Shaping a minibinder against a 4-vinyl reductase domain

The binder covered a mostly helical surface of its target, a 4-vinyl reductase (4VR) domain-containing protein from unclassified Theionarchaea. Leucines, isoleucines and phenylalanines made the middle of this surface hydrophobic, and charged side chains lined its edges.

Target sequence: MREVLPVEEKRRLIVLNSIFMKIQKTLEASIGDSSAKVLFTAGEEFGHKYMAVLKHEDQKTTIQDLLAELEATDFVKAQFSSDDLSFQVTDSPIATSYGDSGQPVCHFLAGFFTGIVSEFYGKEYNYKETSCKAIGDTICVFKPAEQ

Starting binder, 85 residues: GKFKLLFKEEMEGMTPEEKREFRTAAQKMINDGAFGRVAKEAPELIKALASEPEVRKNPKMRRRVAIHAGMVDSMLRVVYKAANQ

Folding the sequences together gives this model.
Amino acid sequence: MREVLPVEEKRRLIVLNSIFMKIQKTLEASIGDSSAKVLFTAGEEFGHKYMAVLKHEDQKTTIQDLLAELEATDFVKAQFSSDDLSFQVTDSPIATSYGDSGQPVCHFLAGFFTGIVSEFYGKEYNYKETSCKAIGDTICVFKPAEQ
Amino acid sequence: GKFKLLFKEEMEGMTPEEKREFRTAAQKMINDGAFGRVAKEAPELIKALASEPEVRKNPKMRRRVAIHAGMVDSMLRVVYKAANQ
């Protein structure tokens, strides 16, 4: 049985995603390519804080536990593959809200995954969005950059 | 430890000229431009959603709004720090 969100809940999600997207689009219009760095940096800071708080509450918290919470709150549905440390996101709220683009747009999520993975393992990572729904790919994929 | 100064580390890949240009653009954007309006309105809209009775009594909705509030806060903080505000 597929979960159906109440109409008011769906509308509140749309409003929240629209607020985020208005910020991203306004940054892009104002500072161009530098907007990607701002969004990535903000995502990384948020991801660090989010994972740190969860681990403080329960040191056994995994990346999968964090992702389960995001899915349970209908924020984002993401899968983490521990073999290559990649994330797969089937319905990125960023790519969905952005629409069509000539380049990947989920800069905040790339930063966010960087922050949570870096915090979890205690060393620095740097994620790139290697597939993005906004440029015509089926899903968004995020992988750590080599070196 | 946690030696990560995210803004400093992320800005290390920029030349001094690029940092100066980014800071100038951020300041202009914050003061009376389109970003300044969004930066003022976004937190107010999120607070209004958070105050709705149906959100306040729904733990999952409260968490969802809190996540978005944190995301918006992080974006605004990065811009303000870049502008030296």
């Amino acid at each position: 049985m597929r979960e159906v969100l109440p109409v008011e809940e769906k509308r509140r999600l749309i409003v929240l995603n629209s607020i985020f997207m208005k910020i991203q689009k306004t940054l892009e219009a104002s500072i161009g390519d530098s907007s990607a760095k701002v969004l990535f940096t903000a995502g990384e800071e948020f991801g660090h804080k989010y994972m740190a708080v969860l681990k403080h509450e329960d040191q056994k918290t995994t990346i999968q536990d964090l992702l389960a919470e995001l899915e349970a709150t209908d924020f984002v549905k993401a899968q983490f593959s521990s073999d290559d440390l990649s994330f797969q996101v089937t319905d990125s709220p960023i790519a969905t809200s952005y629409g069509d683009s000539g380049q990947p747009v989920c800069h905040f999520l790339a930063g966010f995954f960087t922050g949570i993975v870096s915090e979890f393992y205690g060393k620095e990572y740097n994620y790139k969005e290697t597939s993005c729904k906004a440029i015509g790919d089926t899903i968004c994929v995020f992988k750590p950059a080599e070196q | 430890g946690k030696f990560k100064l995210l803004f400093k580390e992320e800005m290390e890949g920029m030349t001094p000229e690029e940092k100066r240009e980014f800071r100038t653009a951020a300041q202009k954007m914050i003061n009376d431009g389109a970003f300044g309006r969004v930066a003022k309105e976004a937190p107010e809209l999120i607070k209004a959603l958070a105050s709705e009775p149906e959100v306040r009594k729904n733990p999952k909705m409260r968490r969802r709004v809190a996540i978005h509030a944190g995301m918006v806060d992080s974006m605004l903080r990065v811009v303000y720090k870049a502008a030296n505000q």

All structures and shifts in binding described here were predicted computationally, not measured. The binder's fourth helix lay across the hydrophobic middle, while its other helices and an N-terminal loop covered the surroundings. Each mutant was made from, and compared with, the best binder so far, called the working design. Mutations were carried forward only when the mutant ranked higher.

1. K60->D together with H68->V ranked far lower. On helix 4, histidine had hydrogen-bonded to target N17 and rested against target L16 and F75; valine reached only L16. Position 60 made little contact either way, but its charge was reversed near an acidic part of the target. Either mutation could have caused the drop.

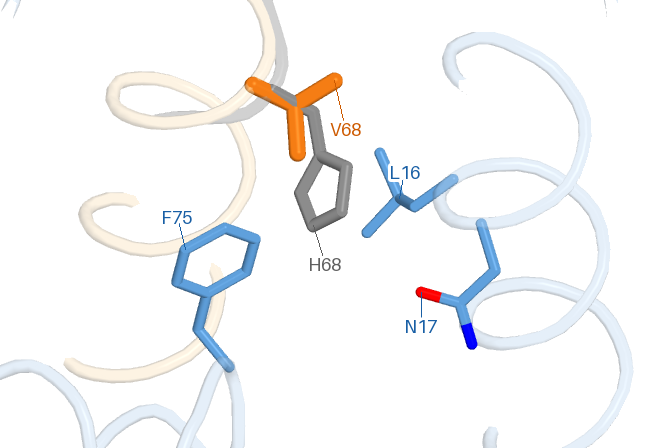
H68->V with target L16, N17 and F75, showing the old side chain in gray, the new one in orange and target residues in blue. Only one of the repeated predictions is pictured each time, with dashes for its possible hydrogen bonds; a bond that most other predictions lack is treated as absent in the text.

2. F7->L, in the N-terminal loop, left the ranking about level. Phenylalanine had lain against target T41, whereas leucine only grazed target E45. The aromatic contact therefore seemed dispensable.

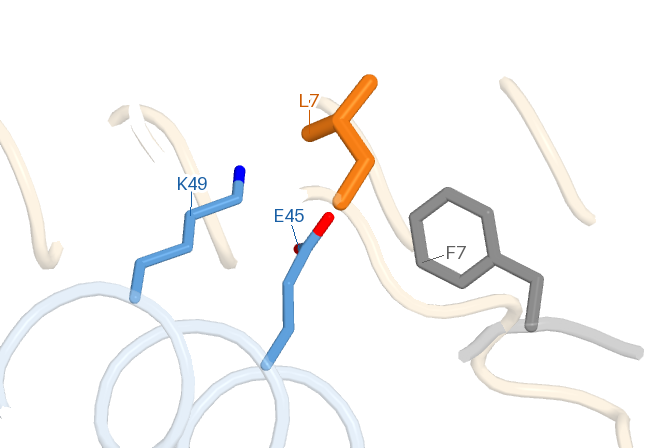
F7->L near target E45 and K49, with the old binder overlaid on the new pose.

3. F7->L combined with L45->Q was favored by the calculation, and both entered the working design. On helix 2, glutamine contacted target I19 as leucine had. Elsewhere, binder S74 gained a hydrogen bond to target E45, while binder K81 lost its salt bridge to that residue. Since F7->L alone had been neutral, the gain probably required Q45, although its own contacts did not show why.

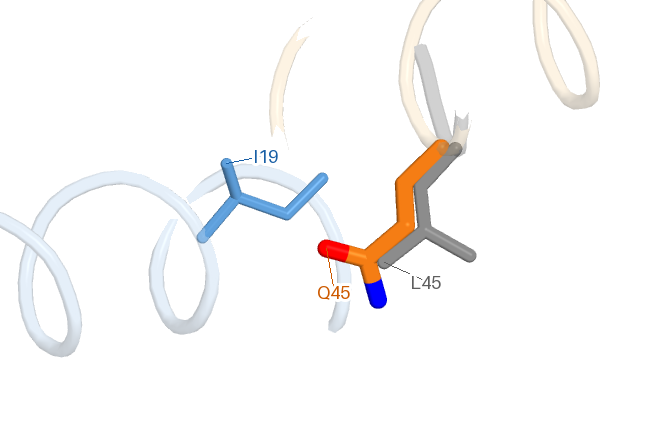
L45->Q beside target I19.

4. E10->S made no appreciable difference. The loop glutamate had only brushed target K37 and T41. Serine formed a backbone hydrogen bond with the first and another hydrogen bond with the second, but such bonds may gain little when they replace bonds to water.

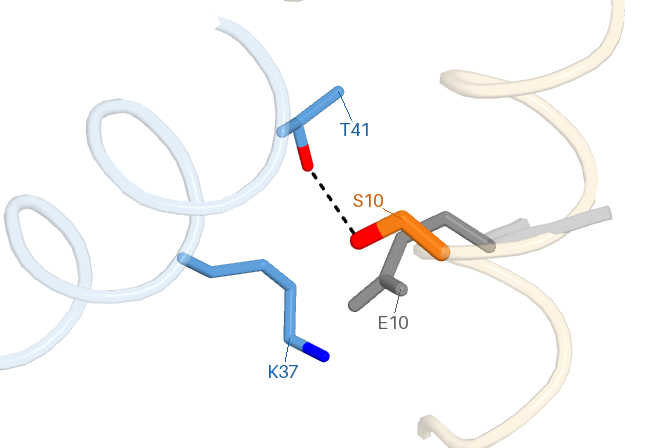
E10->S with target K37 and T41.

5. The calculation was indifferent to I67->M. Both side chains sat against target F46, Y50 and F75, suggesting that this aromatic patch accepted either a branched or a flexible hydrophobic residue from helix 4.

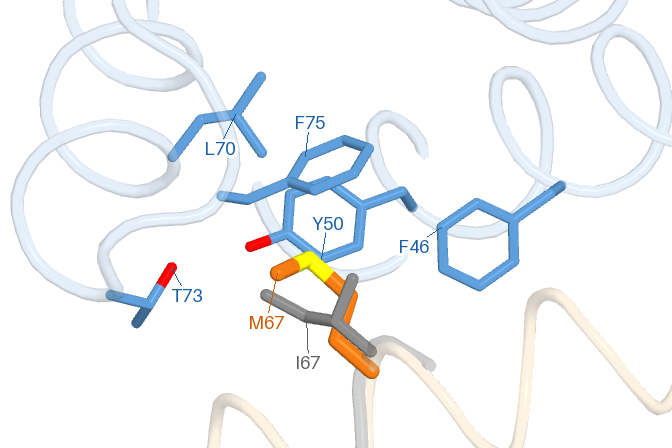
I67->M among target F46, Y50, L70, T73 and F75.

6. H68->A ranked higher and was kept. Histidine had contacted target L16 and F75 and, in this working design, hydrogen-bonded to the L16 backbone. Alanine scarcely reached L16, so its direct contacts could not explain the gain. Removing a bulky polar ring may have let helix 4 settle more comfortably. Alanine also suits a helix better than the valine of mutant 1, though a second mutation clouded that comparison.

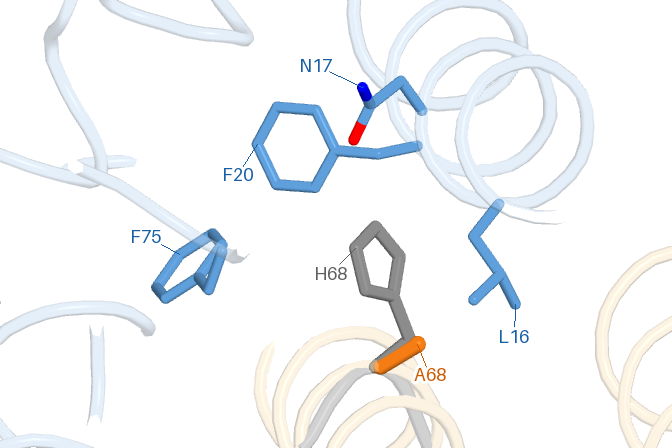
H68->A with target L16, N17, F20 and F75.

7. The pair F35->Y and R64->Y was strongly disfavored. On helix 2, phenylalanine had leaned on target L27, but tyrosine found no stable partner. On helix 4, replacing arginine removed a hydrogen bond to target N17 and contact with target T73. Nonpolar contacts with target V15, I19 and I31 were lost elsewhere too, and this mutant alone could not apportion the blame.

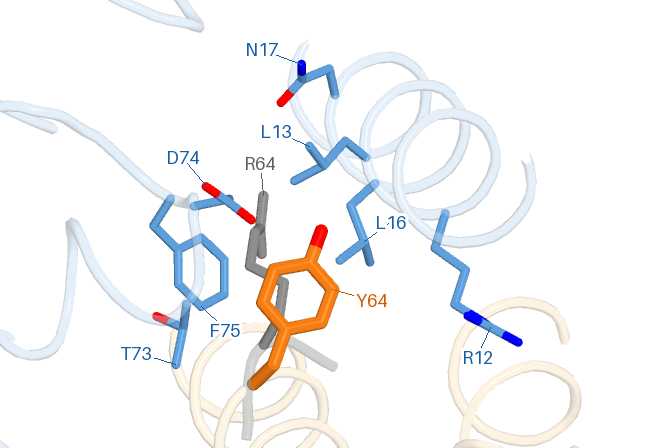
R64->Y with target L13, L16, N17, T73 and F75.

8. M29->L with V79->F ranked about the same as the working design. On helix 1, leucine kept methionine's contacts with target S30 and I31 but lost target L27. The new phenylalanine on helix 4 lay against L27, which valine had hardly reached, so one contact seemed to be traded for another.

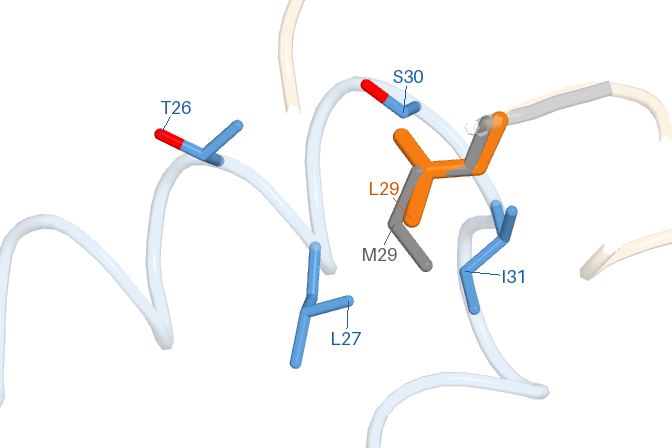
M29->L near target T26, L27, S30 and I31.

9. E10->S, tried on the newer working design, was again neutral. Serine gave up contact with target T41, removed a negative charge near target E44 and made a backbone hydrogen bond with target K37. These small effects may have cancelled.

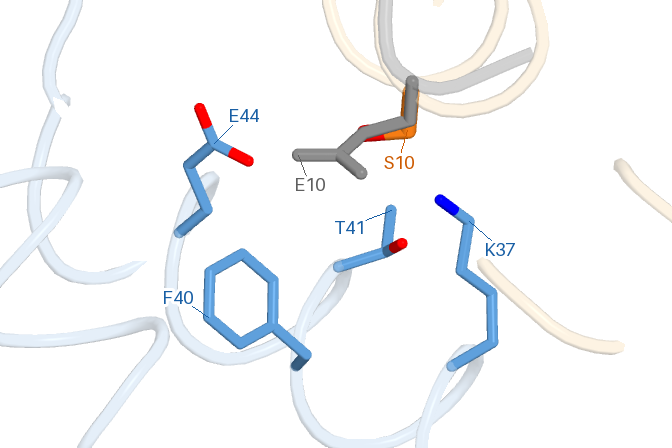
E10->S with target K37, F40, T41 and E44.

10. Combining I46->V and I67->M did little to the ranking. The shorter valine on helix 2 still reached target I19, and methionine added target L70 to the three aromatic neighbors of position 67. Both sites appeared to tolerate conservative hydrophobic swaps.

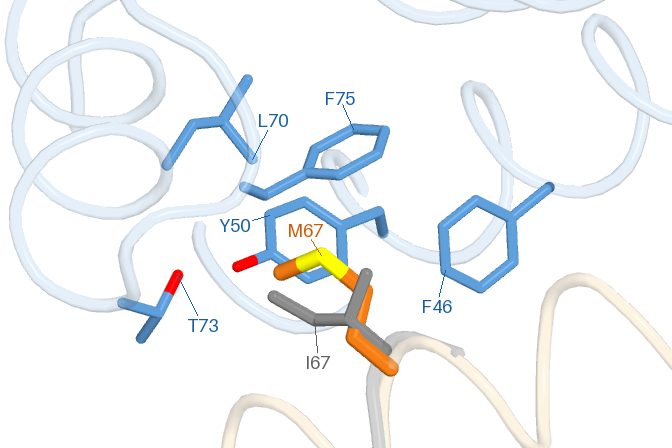
I67->M beside target F46, Y50, L70, T73 and F75.

11. M29->L by itself ranked higher and joined the working design. Leucine retained target L27 and I31 while releasing target S30. Neighboring binder K28 now hydrogen-bonded to the S30 backbone and touched I31, and binder F22 reached target T41. The more compact leucine may have seated helix 1 better. By comparison, V79->F had apparently offset this benefit in mutant 8, perhaps by competing for target L27.

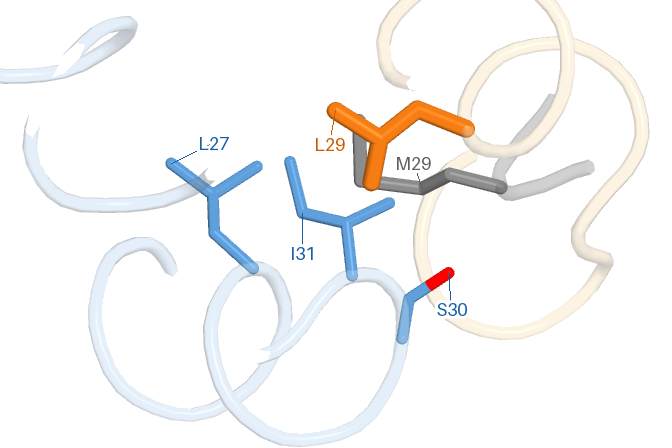
M29->L with target L27, S30 and I31.

12. The calculation disfavored V78->E. On helix 4, glutamate kept valine's contacts with target T41 and A42 and added target V38, but it brought a negative charge close to target E45. Repulsion and the cost of partly burying a carboxylate were plausible causes. The contacts just gained by binder F22 and K28 also disappeared.

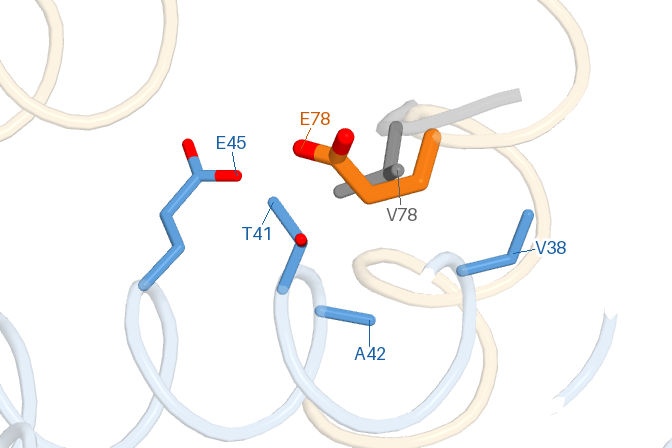
V78->E among target V38, T41, A42 and E45.

13. R64->Y alone ranked lower. Tyrosine preserved packing against target L13, L16, T73 and F75 but lost the hydrogen bond to target N17, and binder K60 lost its salt bridge to target E9. Arginine probably suited this site because its long stem could pack while its tip donated a hydrogen bond. This mutation likely accounted for some of the drop in mutant 7.

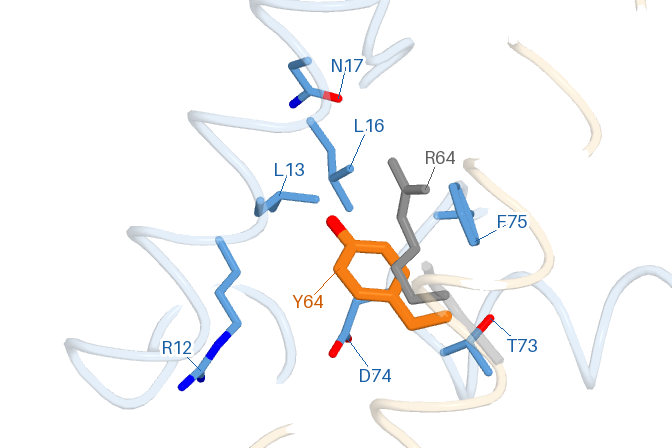
R64->Y beside target L13, L16, N17, T73 and F75.

14. A42->M, on helix 2, was neither favored nor disfavored. Alanine had touched only target I23, and methionine extended to target I19 and K22 as well. However, binder V38 lost contact with I23 and binder E41 lost its salt bridge to K22, so the larger residue seemed to gain at its neighbors' expense.

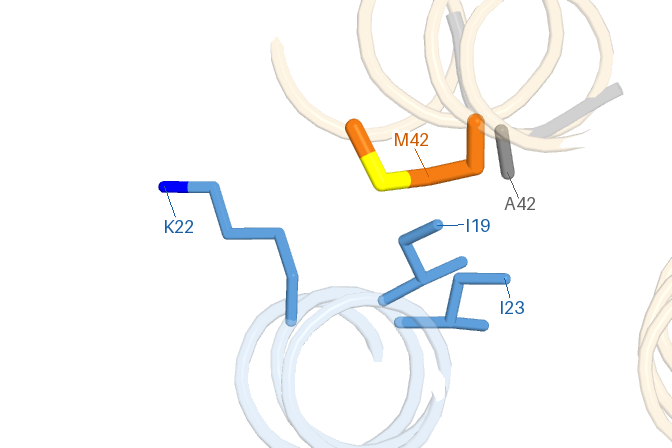
A42->M with target I19, K22 and I23.

15. With V65->M the ranking held steady. Valine on helix 4 had just skimmed target L16, whereas methionine pressed against both L16 and target R12. Binder L49 and M61 lost their own contacts with R12, which suggested another even exchange.

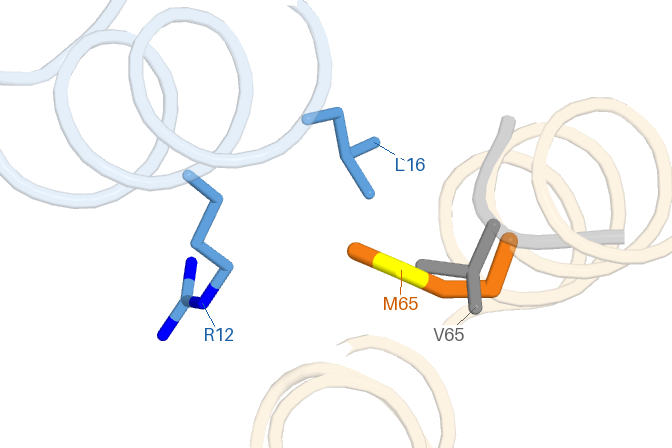
V65->M near target R12 and L16.

16. L6->R ranked alongside the working design. Leucine had rested on target E45, while arginine packed against target H48 and hydrogen-bonded to it. Switching partners in this loop brought no predicted gain in binding.

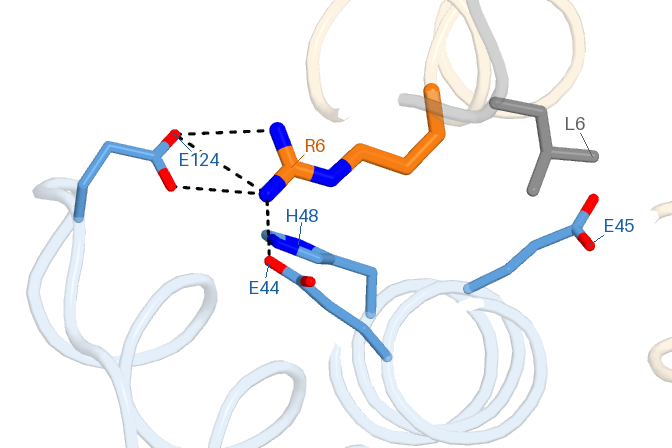
L6->R near target E44, E45, H48 and E124, with the old binder overlaid on the new pose.

17. D32->V had no clear effect. In the loop after helix 1, a hydrogen bond to target S30 gave way to simple packing on the same residue. Binder R63 gained a hydrogen bond to target Y50, and binder A25 lost contact with target I31. The aspartate's bond did not appear essential.

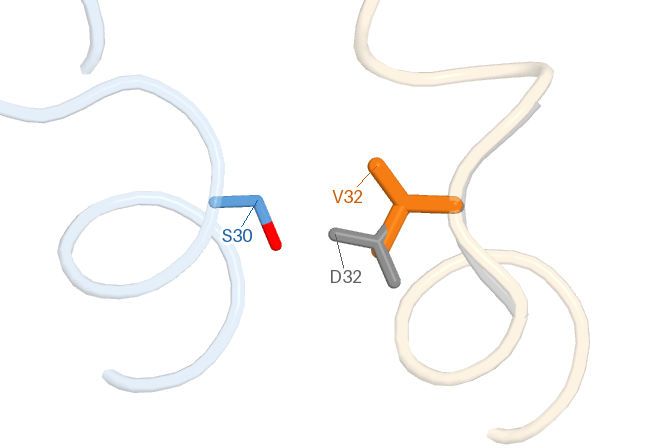
D32->V beside target S30.

18. L6->F left the ranking essentially unchanged. The ring lay against target E45 just as leucine had, finding no new hydrophobic partner for its extra surface.

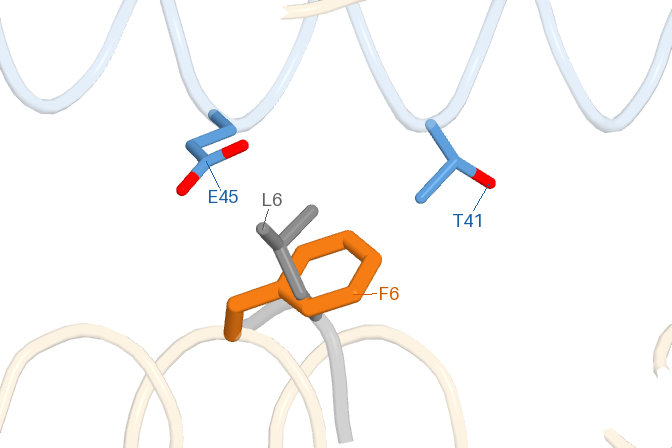
L6->F with target T41 and E45.

19. K60->R plus V78->I came out about even. Arginine kept lysine's salt bridge to target D74 but lost the one to target E9, which instead hydrogen-bonded to binder N58. Packing on target A72 and T73 was also lost. Isoleucine covered target T41 and A42 as valine had, without the charge introduced in mutant 12.

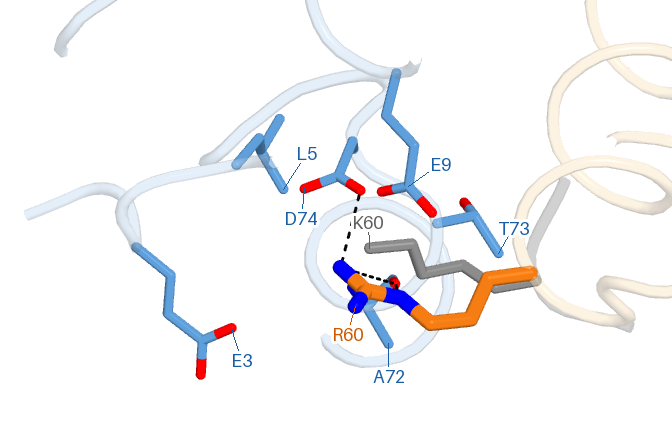
K60->R near target E9, A72, T73 and D74.

The best design overall was mutant 11, carrying F7->L, M29->L, L45->Q and H68->A. It ranked far higher than the starting binder, and its interface was predicted with confidence.

Final sequence: GKFKLLLKEEMEGMTPEEKREFRTAAQKLINDGAFGRVAKEAPEQIKALASEPEVRKNPKMRRRVAIAAGMVDSMLRVVYKAANQ

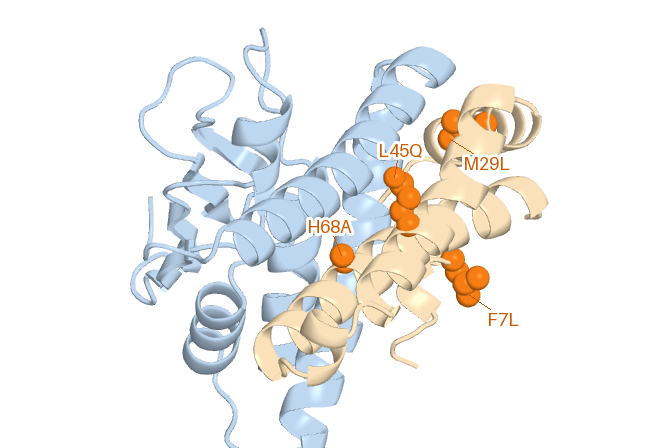
The final complex, with the target in pale blue, the binder in pale orange and side chains that differ from the start as orange spheres.

In the predictions, this target favored a binder with a hydrophobic helix at its center. Binder I67, M71, V72 and M75 covered a patch that included target F20, I23, F46, Y50, F75 and F108. Of those four, only position 67 was varied, and it accepted isoleucine or methionine. Helix 2 extended the nonpolar cover through binder F35, V38, I46 and L49. Around the rim, binder E41, E52 and E54 paired with the target's basic K22, R11 and R12, while binder K60, R63 and R77 met its acidic E9, D74, E69 and E45.

Among the binder residues tried, the calculation preferred a small alanine at 68, a leucine at 29, a polar glutamine at 45 (tested alongside L7), an arginine able to both pack and hydrogen-bond at 64, and a nonpolar side chain at 78. It argued against glutamate at 78 and tyrosine at 64. Aspartate at 60, valine at 68 and tyrosine at 35 remained suspect, having appeared only in double mutants. Changes confined to the loops, or extra bulk at 42 and 65, rearranged contacts without improving predicted binding.